Side-chain changes in a minibinder against a bacterial phosphoesterase

The target was a bacterial phosphoesterase, or possibly one domain of it: MMKIGVISDTHFPDPASGVAFMDSLCETVFADVEYILHAGDIEHPDLLFCFDRKPLLAVRGNCDEAHPELPEKRILELRGVRIGLIHGWGAGNGIVKNVLSRFTDEDLDVLVFGHSHYPLYRQNGDIVLFNPGSATERRNAPFHSVGILELNDSVTGTIVNIDS

The starting minibinder was: RRERGTADKDGRVEYAGKRLTVPMPNARLLLIEQGDEVLVIYVDPADPDNVKAKPFDLNKPDQ

Folding the sequences together gives this model.
């Protein structure tokens, strides 16, 4: 069994505050995770070089500049689980259709995405749809959040309220 | 532990005395060691926006 930290749409104002925020998560809700996935809109890619407590794998969001460490999408295999990672685009229910369209024939078990700033955990056929919400900019969401994925040939997701 | 590399024409790379194979010839690699496992991140240099990763068990011989 493996735990993965999931975070998105952090819109950090600078790399130092981003590192401090990620370090705090690693001392609390991400203490037991082995990898962290960031679903985009990180805004300061220098964070990817300054934060070194755990492997951090990110994708490019709408507010991110092009960067070698921010590919458009990623596919990972861990503990028998195939994970897609992408930011997403569009509005409302169109976002889910859009992100699924980028992973045709990939046999994903879970598709992690962001963009909406609203958490989502939903089974969609054989694929779990998982949006951690925004850790820093909740907009219309009930709270700021991150996610935890638990992997053991299957996947279970948890949306974690971090406003406390 | 992180290490960069390049897979050969058959998708092979040597790491820690073992031969690992990714399903992508000539892939650009980033290898991240976590415990008894190495996560091999690989990408086609011609398609840098589509990155993949596959784990290998460091306790097994060639994979």
């Amino acid at each position: 069994m493996m735990k993965i930290g999931v975070i998105s749409d952090t819109h950090f104002p600078d790399p130092a505050s981003g590192v401090a925020f990620m370090d705090s998560l690693c001392e609390t809700v991400f203490a037991d995770v082995e990898y962290i996935l960031h679903a985009g809109d990180i805004e300061h890619p220098d964070l990817l070089f300054c934060f070194d407590r755990k492997p951090l794998l990110a994708v490019r969001g709408n507010c991110d500049e092009a960067h070698p460490e921010l590919p458009e999408k990623r596919i990972l295999e861990l503990r028998g689980v195939r994970i897609g990672l992408i930011h997403g685009w569009g509005a409302g229910n169109g976002i889910v259709k859009n992100v699924l369209s980028r992973f045709t024939d990939e046999d994903l078990d879970v598709l992690v995405f962001g963009h909406s700033h609203y958490p989502l955990y939903r089974q969609n056929g054989d694929i779990v749809l998982f949006n951690p919400g925004s850790a820093t900019e909740r907009r219309n969401a009930p709270f700021h959040s991150v996610g935890i994925l638990e992997l053991n040939d299957s996947v279970t997701g948890t949306i974690v309220n971090i406003d406390s | 532990r992180r290490e960069r590399g390049t897979a050969d024409k058959d998708g092979r790379v040597e790491y820690a005395g073992k031969r690992l194979t990714v399903p992508m010839p000539n892939a650009r690699l980033l290898l991240i060691e976590q415990g008894d496992e190495v996560l091999v991140i690989y990408v086609d240099p011609a398609d840098p926006d589509n990155v993949k990763a596959k784990p290998f068990d460091l306790n097994k011989p060639d994979q």

All structures and binding effects described here were computed rather than measured.

The first mutant carried A53K and was predicted to bind the target far less strongly than the starting design. Ala53, in the binder's sixth strand, had made backbone hydrogen bonds with target Ile75 and Glu77 while resting against target Leu76. With lysine there, no reliable bound structure emerged. A long, charged side chain probably could not fit where a methyl group had sat beside a hydrophobic neighbour, so alanine stayed.

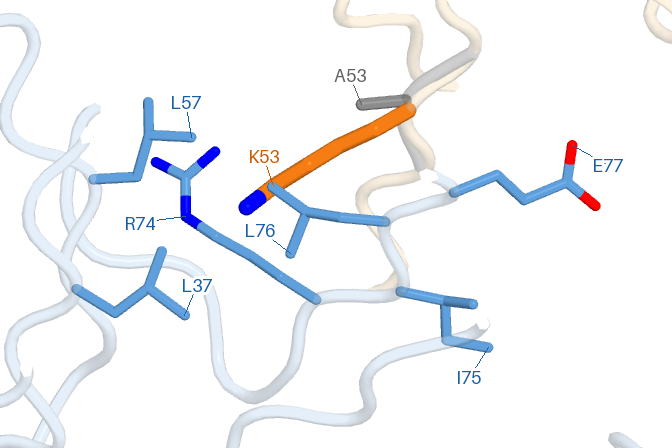
A53K laid onto the earlier design's pose, with the old side chain in gray, the new one in orange and target residues, including Ile75, Leu76 and Glu77, in blue. Dashes in these pictures mark polar contacts in a single prediction; a bond that most other predictions lack is treated as absent in the text.

For L39R, predicted binding was much lower. Leu39, in the binder's fifth strand, had lain against target Tyr35, whereas the arginine mutant could not be placed on the target with confidence. Arginine can interact well with aromatic rings, but here its length and charge may have made it a poor substitute. The mutation was dropped.

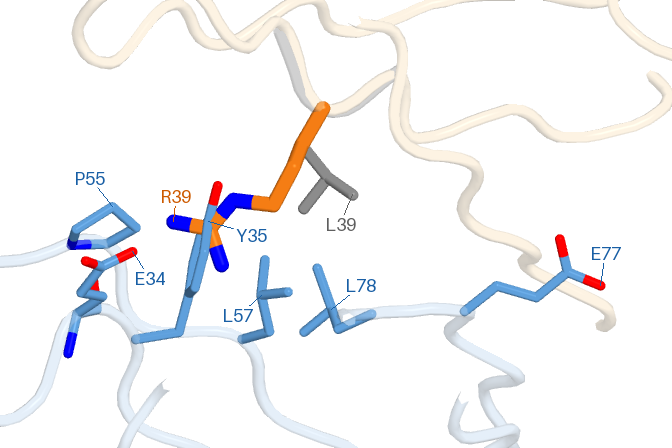
L39R laid onto the earlier design's pose, with target Tyr35, Leu57 and Leu78 among the residues drawn.

With N50H, modelled binding weakened sharply. Binder Asn50, at the beginning of the sixth strand, had been in contact with target Lys73. The mutant had no dependable bound arrangement, so the cause was uncertain, though a bulkier, mostly neutral ring would offer little to a positively charged lysine. The starting design remained the best so far.

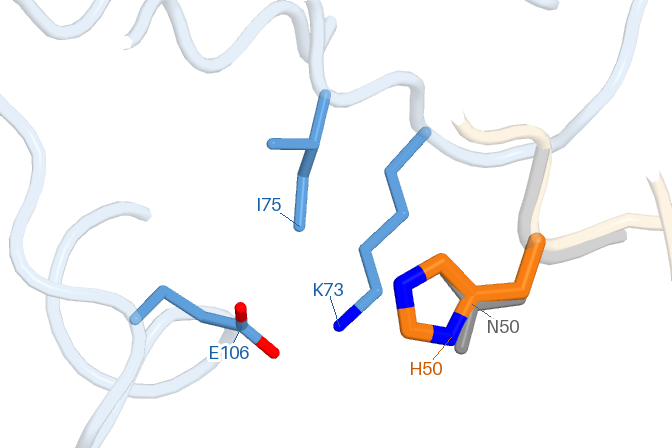
N50H laid onto the earlier design's pose, beside target Lys73, Ile75 and Glu106.

With N50E introduced at the same position, the computed affinity fell, though less steeply than with histidine. A negative charge might seem a natural partner for target Lys73, which the asparagine had touched, but there was no trustworthy complex in which to look for a salt bridge. Glutamate is one carbon longer than asparagine and may have held its charge in an unhelpful place. It was not kept.

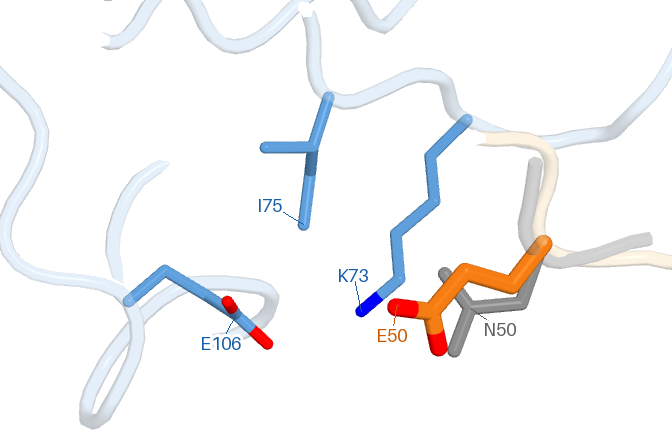
N50E with target Lys73, Ile75 and Glu106.

The predicted verdict on E37P was greatly reduced binding. Glu37, in the binder's fifth strand, had formed a salt bridge with target Arg79, and the mutant's position on the target was left unresolved. Proline has no charge to pair with arginine, and it also restricts the backbone in a way that strands tolerate poorly. Either effect could have contributed, and glutamate was retained.

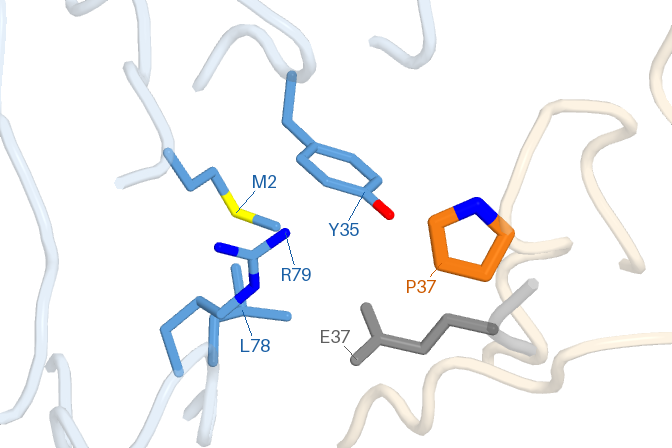
E37P with target Met2, Tyr35, Leu78 and Arg79.

Once edited by A53M, the binder was expected to hold the target much less strongly. Where binder Ala53 had paired with the target backbone and touched target Leu76, methionine gave no convincing complex. Since a hydrophobic side chain had now fared poorly just as a charged one had, size looked like the shared problem: the paired strands probably left little room. Alanine again stayed.

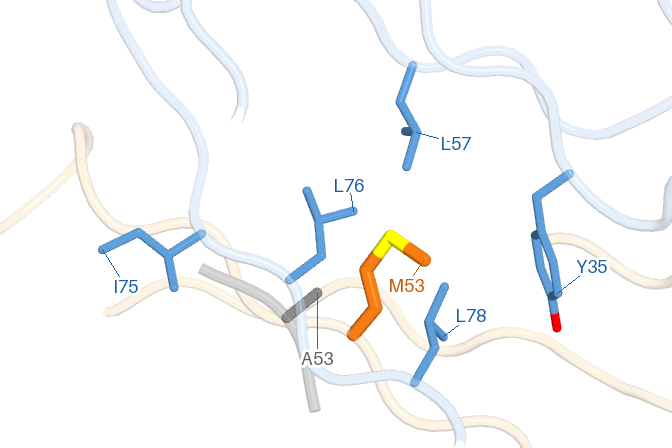
A53M with target Tyr35, Leu57, Ile75, Leu76 and Leu78.

For K52L, computed binding to the target was far lower. Lys52, in the binder's sixth strand, had leaned on target Ile75. Leucine would ordinarily suit an isoleucine neighbour, so that contact did not explain the loss, and the mutant offered no reliable structure to inspect. The position may have needed lysine's reach or its positive charge. The mutation was set aside.

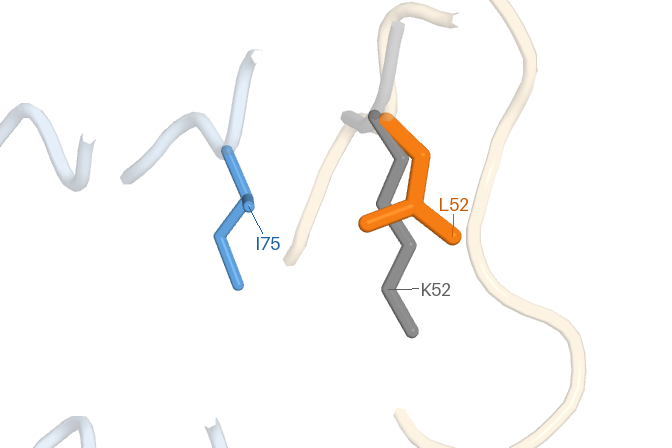
K52L with target Ile75.

With Q34I, predicted binding weakened greatly. Gln34, in the binder's fourth strand, had made a hydrogen bond to the backbone of target Glu34 and sat against target Tyr35 and Pro55. How the mutant would meet the target was unclear. An isoleucine side chain cannot form that hydrogen bond, which plausibly accounted for some of the loss, and glutamine was kept.

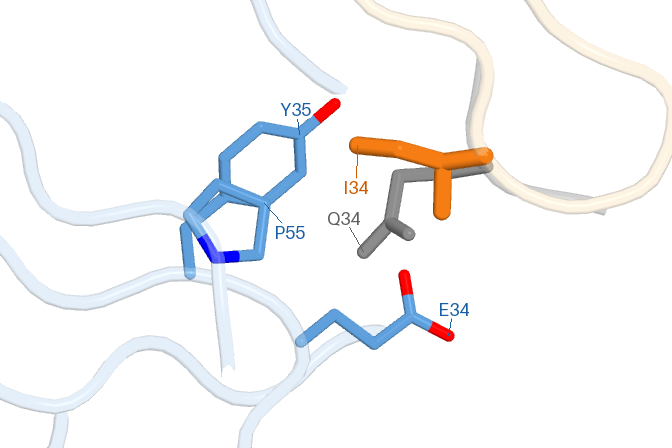
Q34I with target Glu34, Tyr35 and Pro55.

With N50D introduced, the modelled affinity rose substantially. Binder Asp50 preserved the asparagine's contact with target Lys73 and added a salt bridge to it. In the adjoining loop, binder Asp49 also gained a salt bridge, with target Arg60. Aspartate supplies a negative charge in almost the same shape as asparagine, and the contrast with glutamate suggested that the charge helped only on a short side chain. This mutant became the best design so far and the basis for comparison.

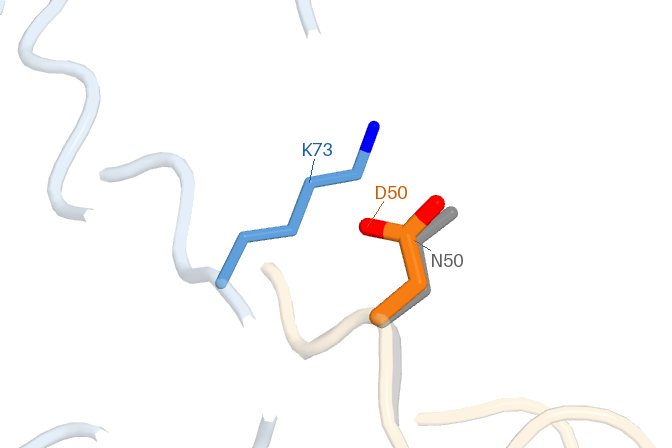
N50D with target Lys73.

The computed verdict on L39Q, added to the Asp50 design, was much reduced binding. Binder Leu39 had still been resting on target Tyr35, but with glutamine no credible complex was found. Glutamine is uncharged and closer to leucine in size than arginine is, so the result hinted that polarity itself was unwelcome beside this ring. Leucine stayed.

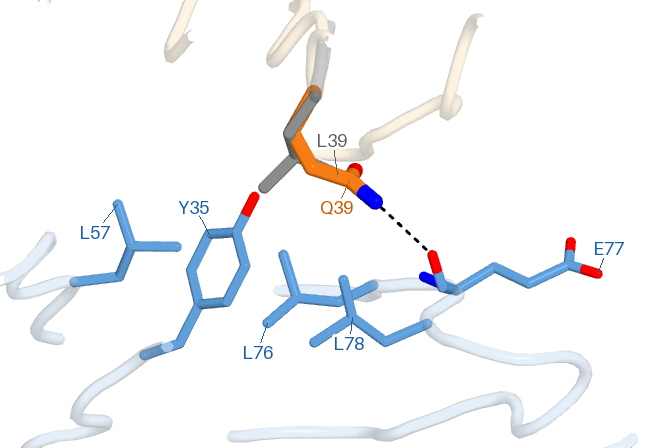
L39Q with target residues including Tyr35, Leu57, Leu76 and Leu78.

When given V51Y, the binder was predicted to bind far less strongly than the best design so far. Binder Val51 had touched target Pro71 and made backbone hydrogen bonds with target Lys73 and Ile75, forming part of the pairing between the two proteins' strands. The mutant's contacts could not be established. A large aromatic ring may have kept those backbones apart, and valine was retained.

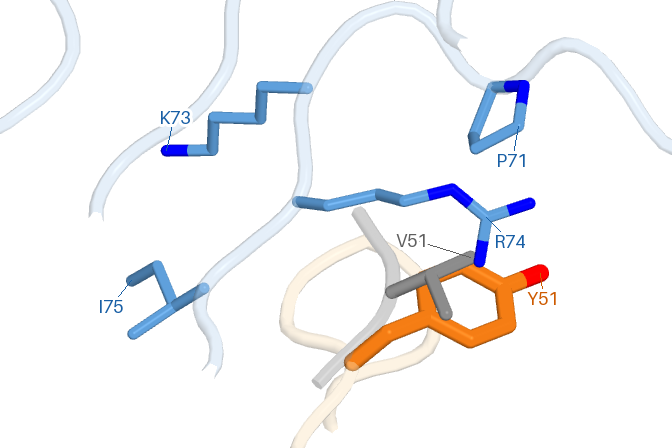
V51Y with target Pro71, Lys73, Arg74 and Ile75.

For D50T, modelled binding was much lower. The mutation removed the carboxylate through which binder Asp50 had formed its salt bridge with target Lys73, and the bound arrangement became uncertain. Threonine is small and generally comfortable in strands, but it is neutral. This supported the idea that the position benefited from short length and negative charge together, and Asp50 was carried forward.

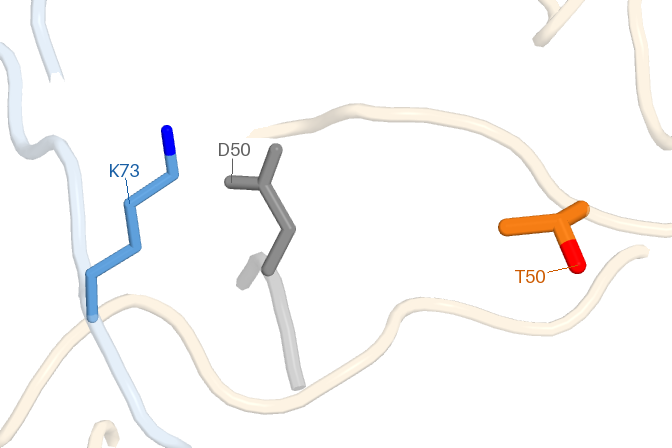
D50T laid onto the earlier design's pose, beside target Lys73.

With L39F, expected binding weakened severely. Phenylalanine might in principle have stacked with target Tyr35, the partner of binder Leu39, yet the mutant had no well-defined place on the target. Being hydrophobic was apparently not enough at this position, where a broad, rigid ring may have fitted less well than leucine's forked tip. The mutation was discarded.

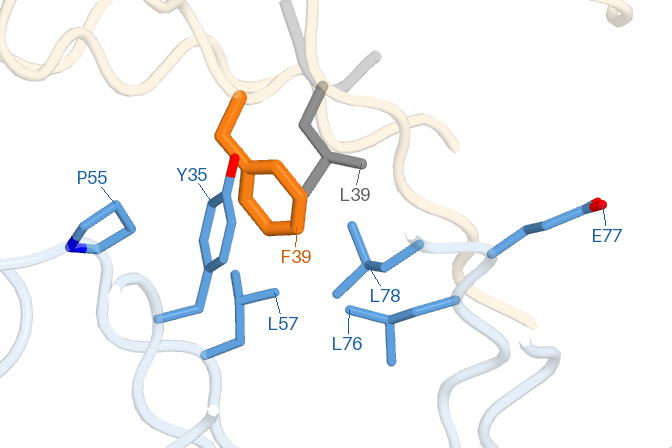
L39F with target residues including Tyr35, Pro55, Leu57 and Leu78.

With E37V introduced, the predicted affinity fell a long way. Binder Glu37 had been paired with target Arg79, and the valine mutant yielded no reliable complex. Unlike proline, valine is well suited to a strand, so backbone strain was an unlikely explanation for both results. The missing salt bridge was the simpler common cause, and glutamate stayed.

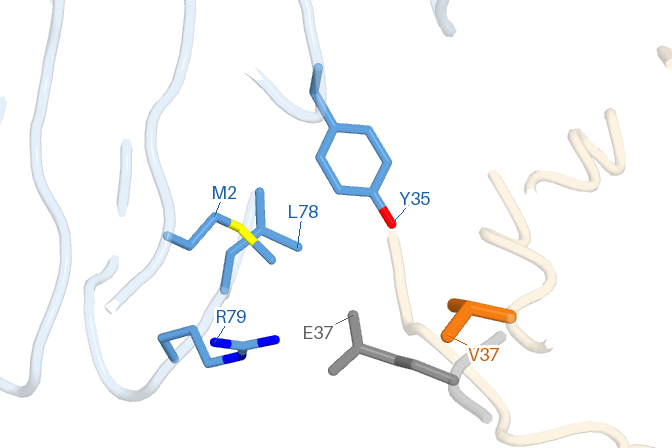
E37V with target Met2, Tyr35, Leu78 and Arg79.

The modelled verdict on I32F was sharply reduced binding. Ile32, in the binder's fourth strand, had nestled against target Pro55, while the mutant's placement was too doubtful to interpret. Aromatic rings often sit well on proline, so the old contact alone did not account for the result, although the added bulk may have been hard to accommodate. Isoleucine was kept.

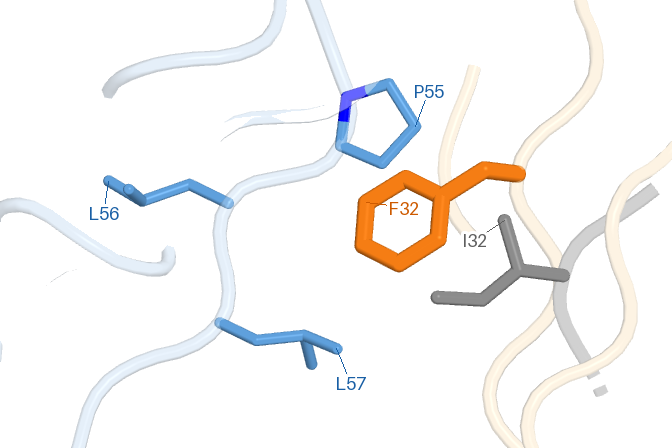
I32F with target Pro55, Leu56 and Leu57.

Edited by K52R, the binder was predicted to bind the target more strongly. Binder Lys52 had touched target Ile75, whereas Arg52 instead formed a salt bridge with target Glu106. Next door, binder Val51 recovered a contact with target Arg74 that it had made in the starting design. The arginine also came near the positive charges of target Lys73 and Arg82, but the new pairing apparently outweighed any repulsion. Together with the leucine result, this pointed to a preference for a long, positive side chain. N50D+K52R became the best design so far.

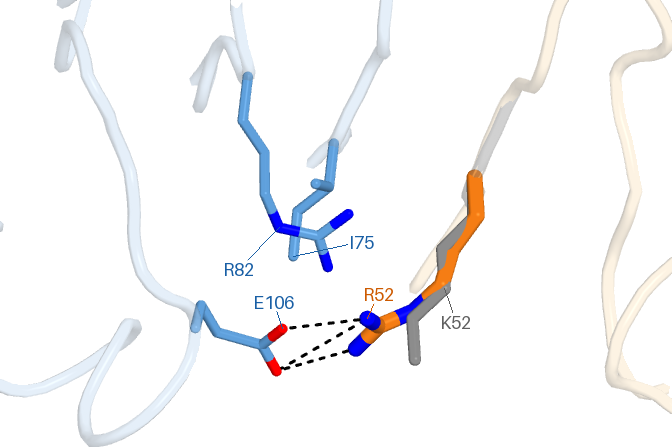
K52R with target Ile75, Arg82 and Glu106.

For P55L, computed binding was higher than for that double mutant. The binder's Pro55, in the sixth strand, had simply rested against target Glu77. Leu55 made a backbone hydrogen bond with that residue and lay against target Met2, Leu78 and Arg79, while binder Arg52 picked up a contact with target Ile75. Leucine has the backbone amide hydrogen that proline lacks, so it probably both extended the strand pairing and covered more nonpolar surface. The mutation was carried forward.

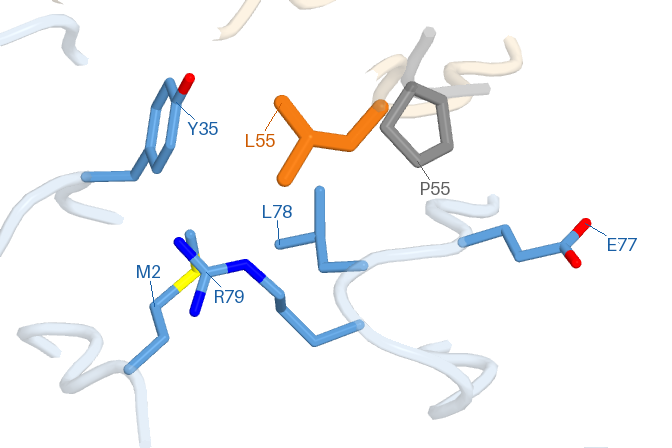
P55L with target Met2, Tyr35, Glu77, Leu78 and Arg79.

With L39I, predicted binding weakened relative to the best design so far. Binder Ile39 maintained leucine's contact with target Tyr35 and added one with target Leu78, so the contacts did not explain the decline. Isoleucine branches closer to the backbone and may have fitted less comfortably. The loss was milder than those with arginine, glutamine or phenylalanine, but leucine still stayed.

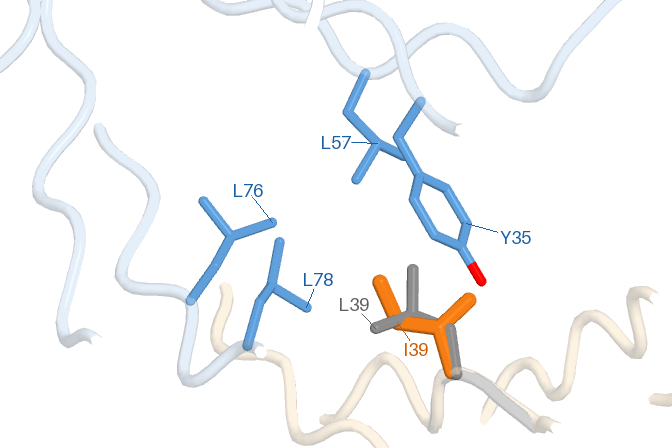
L39I with target Tyr35, Leu57, Leu76 and Leu78.

The best design overall was N50D+K52R+P55L, which had a confidently modelled interface and was predicted to bind far better than the starting design. Its sequence was: RRERGTADKDGRVEYAGKRLTVPMPNARLLLIEQGDEVLVIYVDPADPDDVRAKLFDLNKPDQ

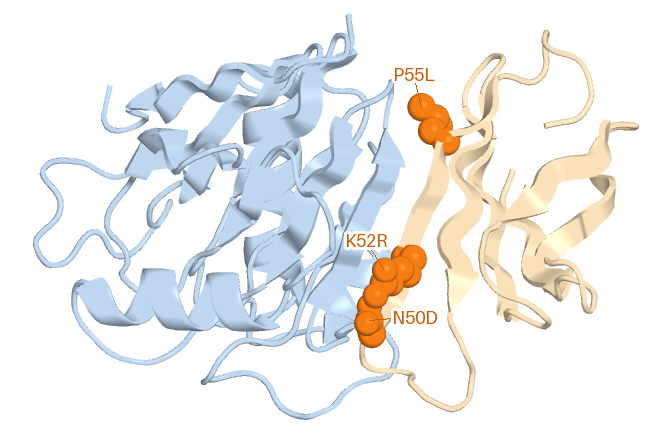
The whole final complex, with the target in pale blue, the binder in pale orange and the side chains changed by N50D+K52R+P55L as orange spheres.

Against this target, the predictions favored a binder whose sixth strand and preceding loop paired backbone to backbone with the target from Glu72 to Glu77. Along that strand they preferred compact residues at binder positions 51 and 53, valine and alanine, and a leucine at 55 that could both hydrogen bond through its backbone and reach target Met2 and Leu78. They also favored matched charges around the pairing: binder Asp49 with target Arg60, the short binder Asp50 with target Lys73, the long binder Arg52 with target Glu106, and binder Glu37 with target Arg79. On the neighbouring strands, binder Leu39 and Ile32 supplied aliphatic partners for target Tyr35 and Pro55 respectively, and binder Gln34 offered a polar group to the backbone of target Glu34.

The changes to avoid in the binder, according to the same predictions, were extra bulk at positions 32, 51 and 53, loss of charge at 37, 50 and 52, a longer acid at 50, and a nonpolar replacement at 34. At position 39 they favored leucine over every alternative tried, including its isomer isoleucine.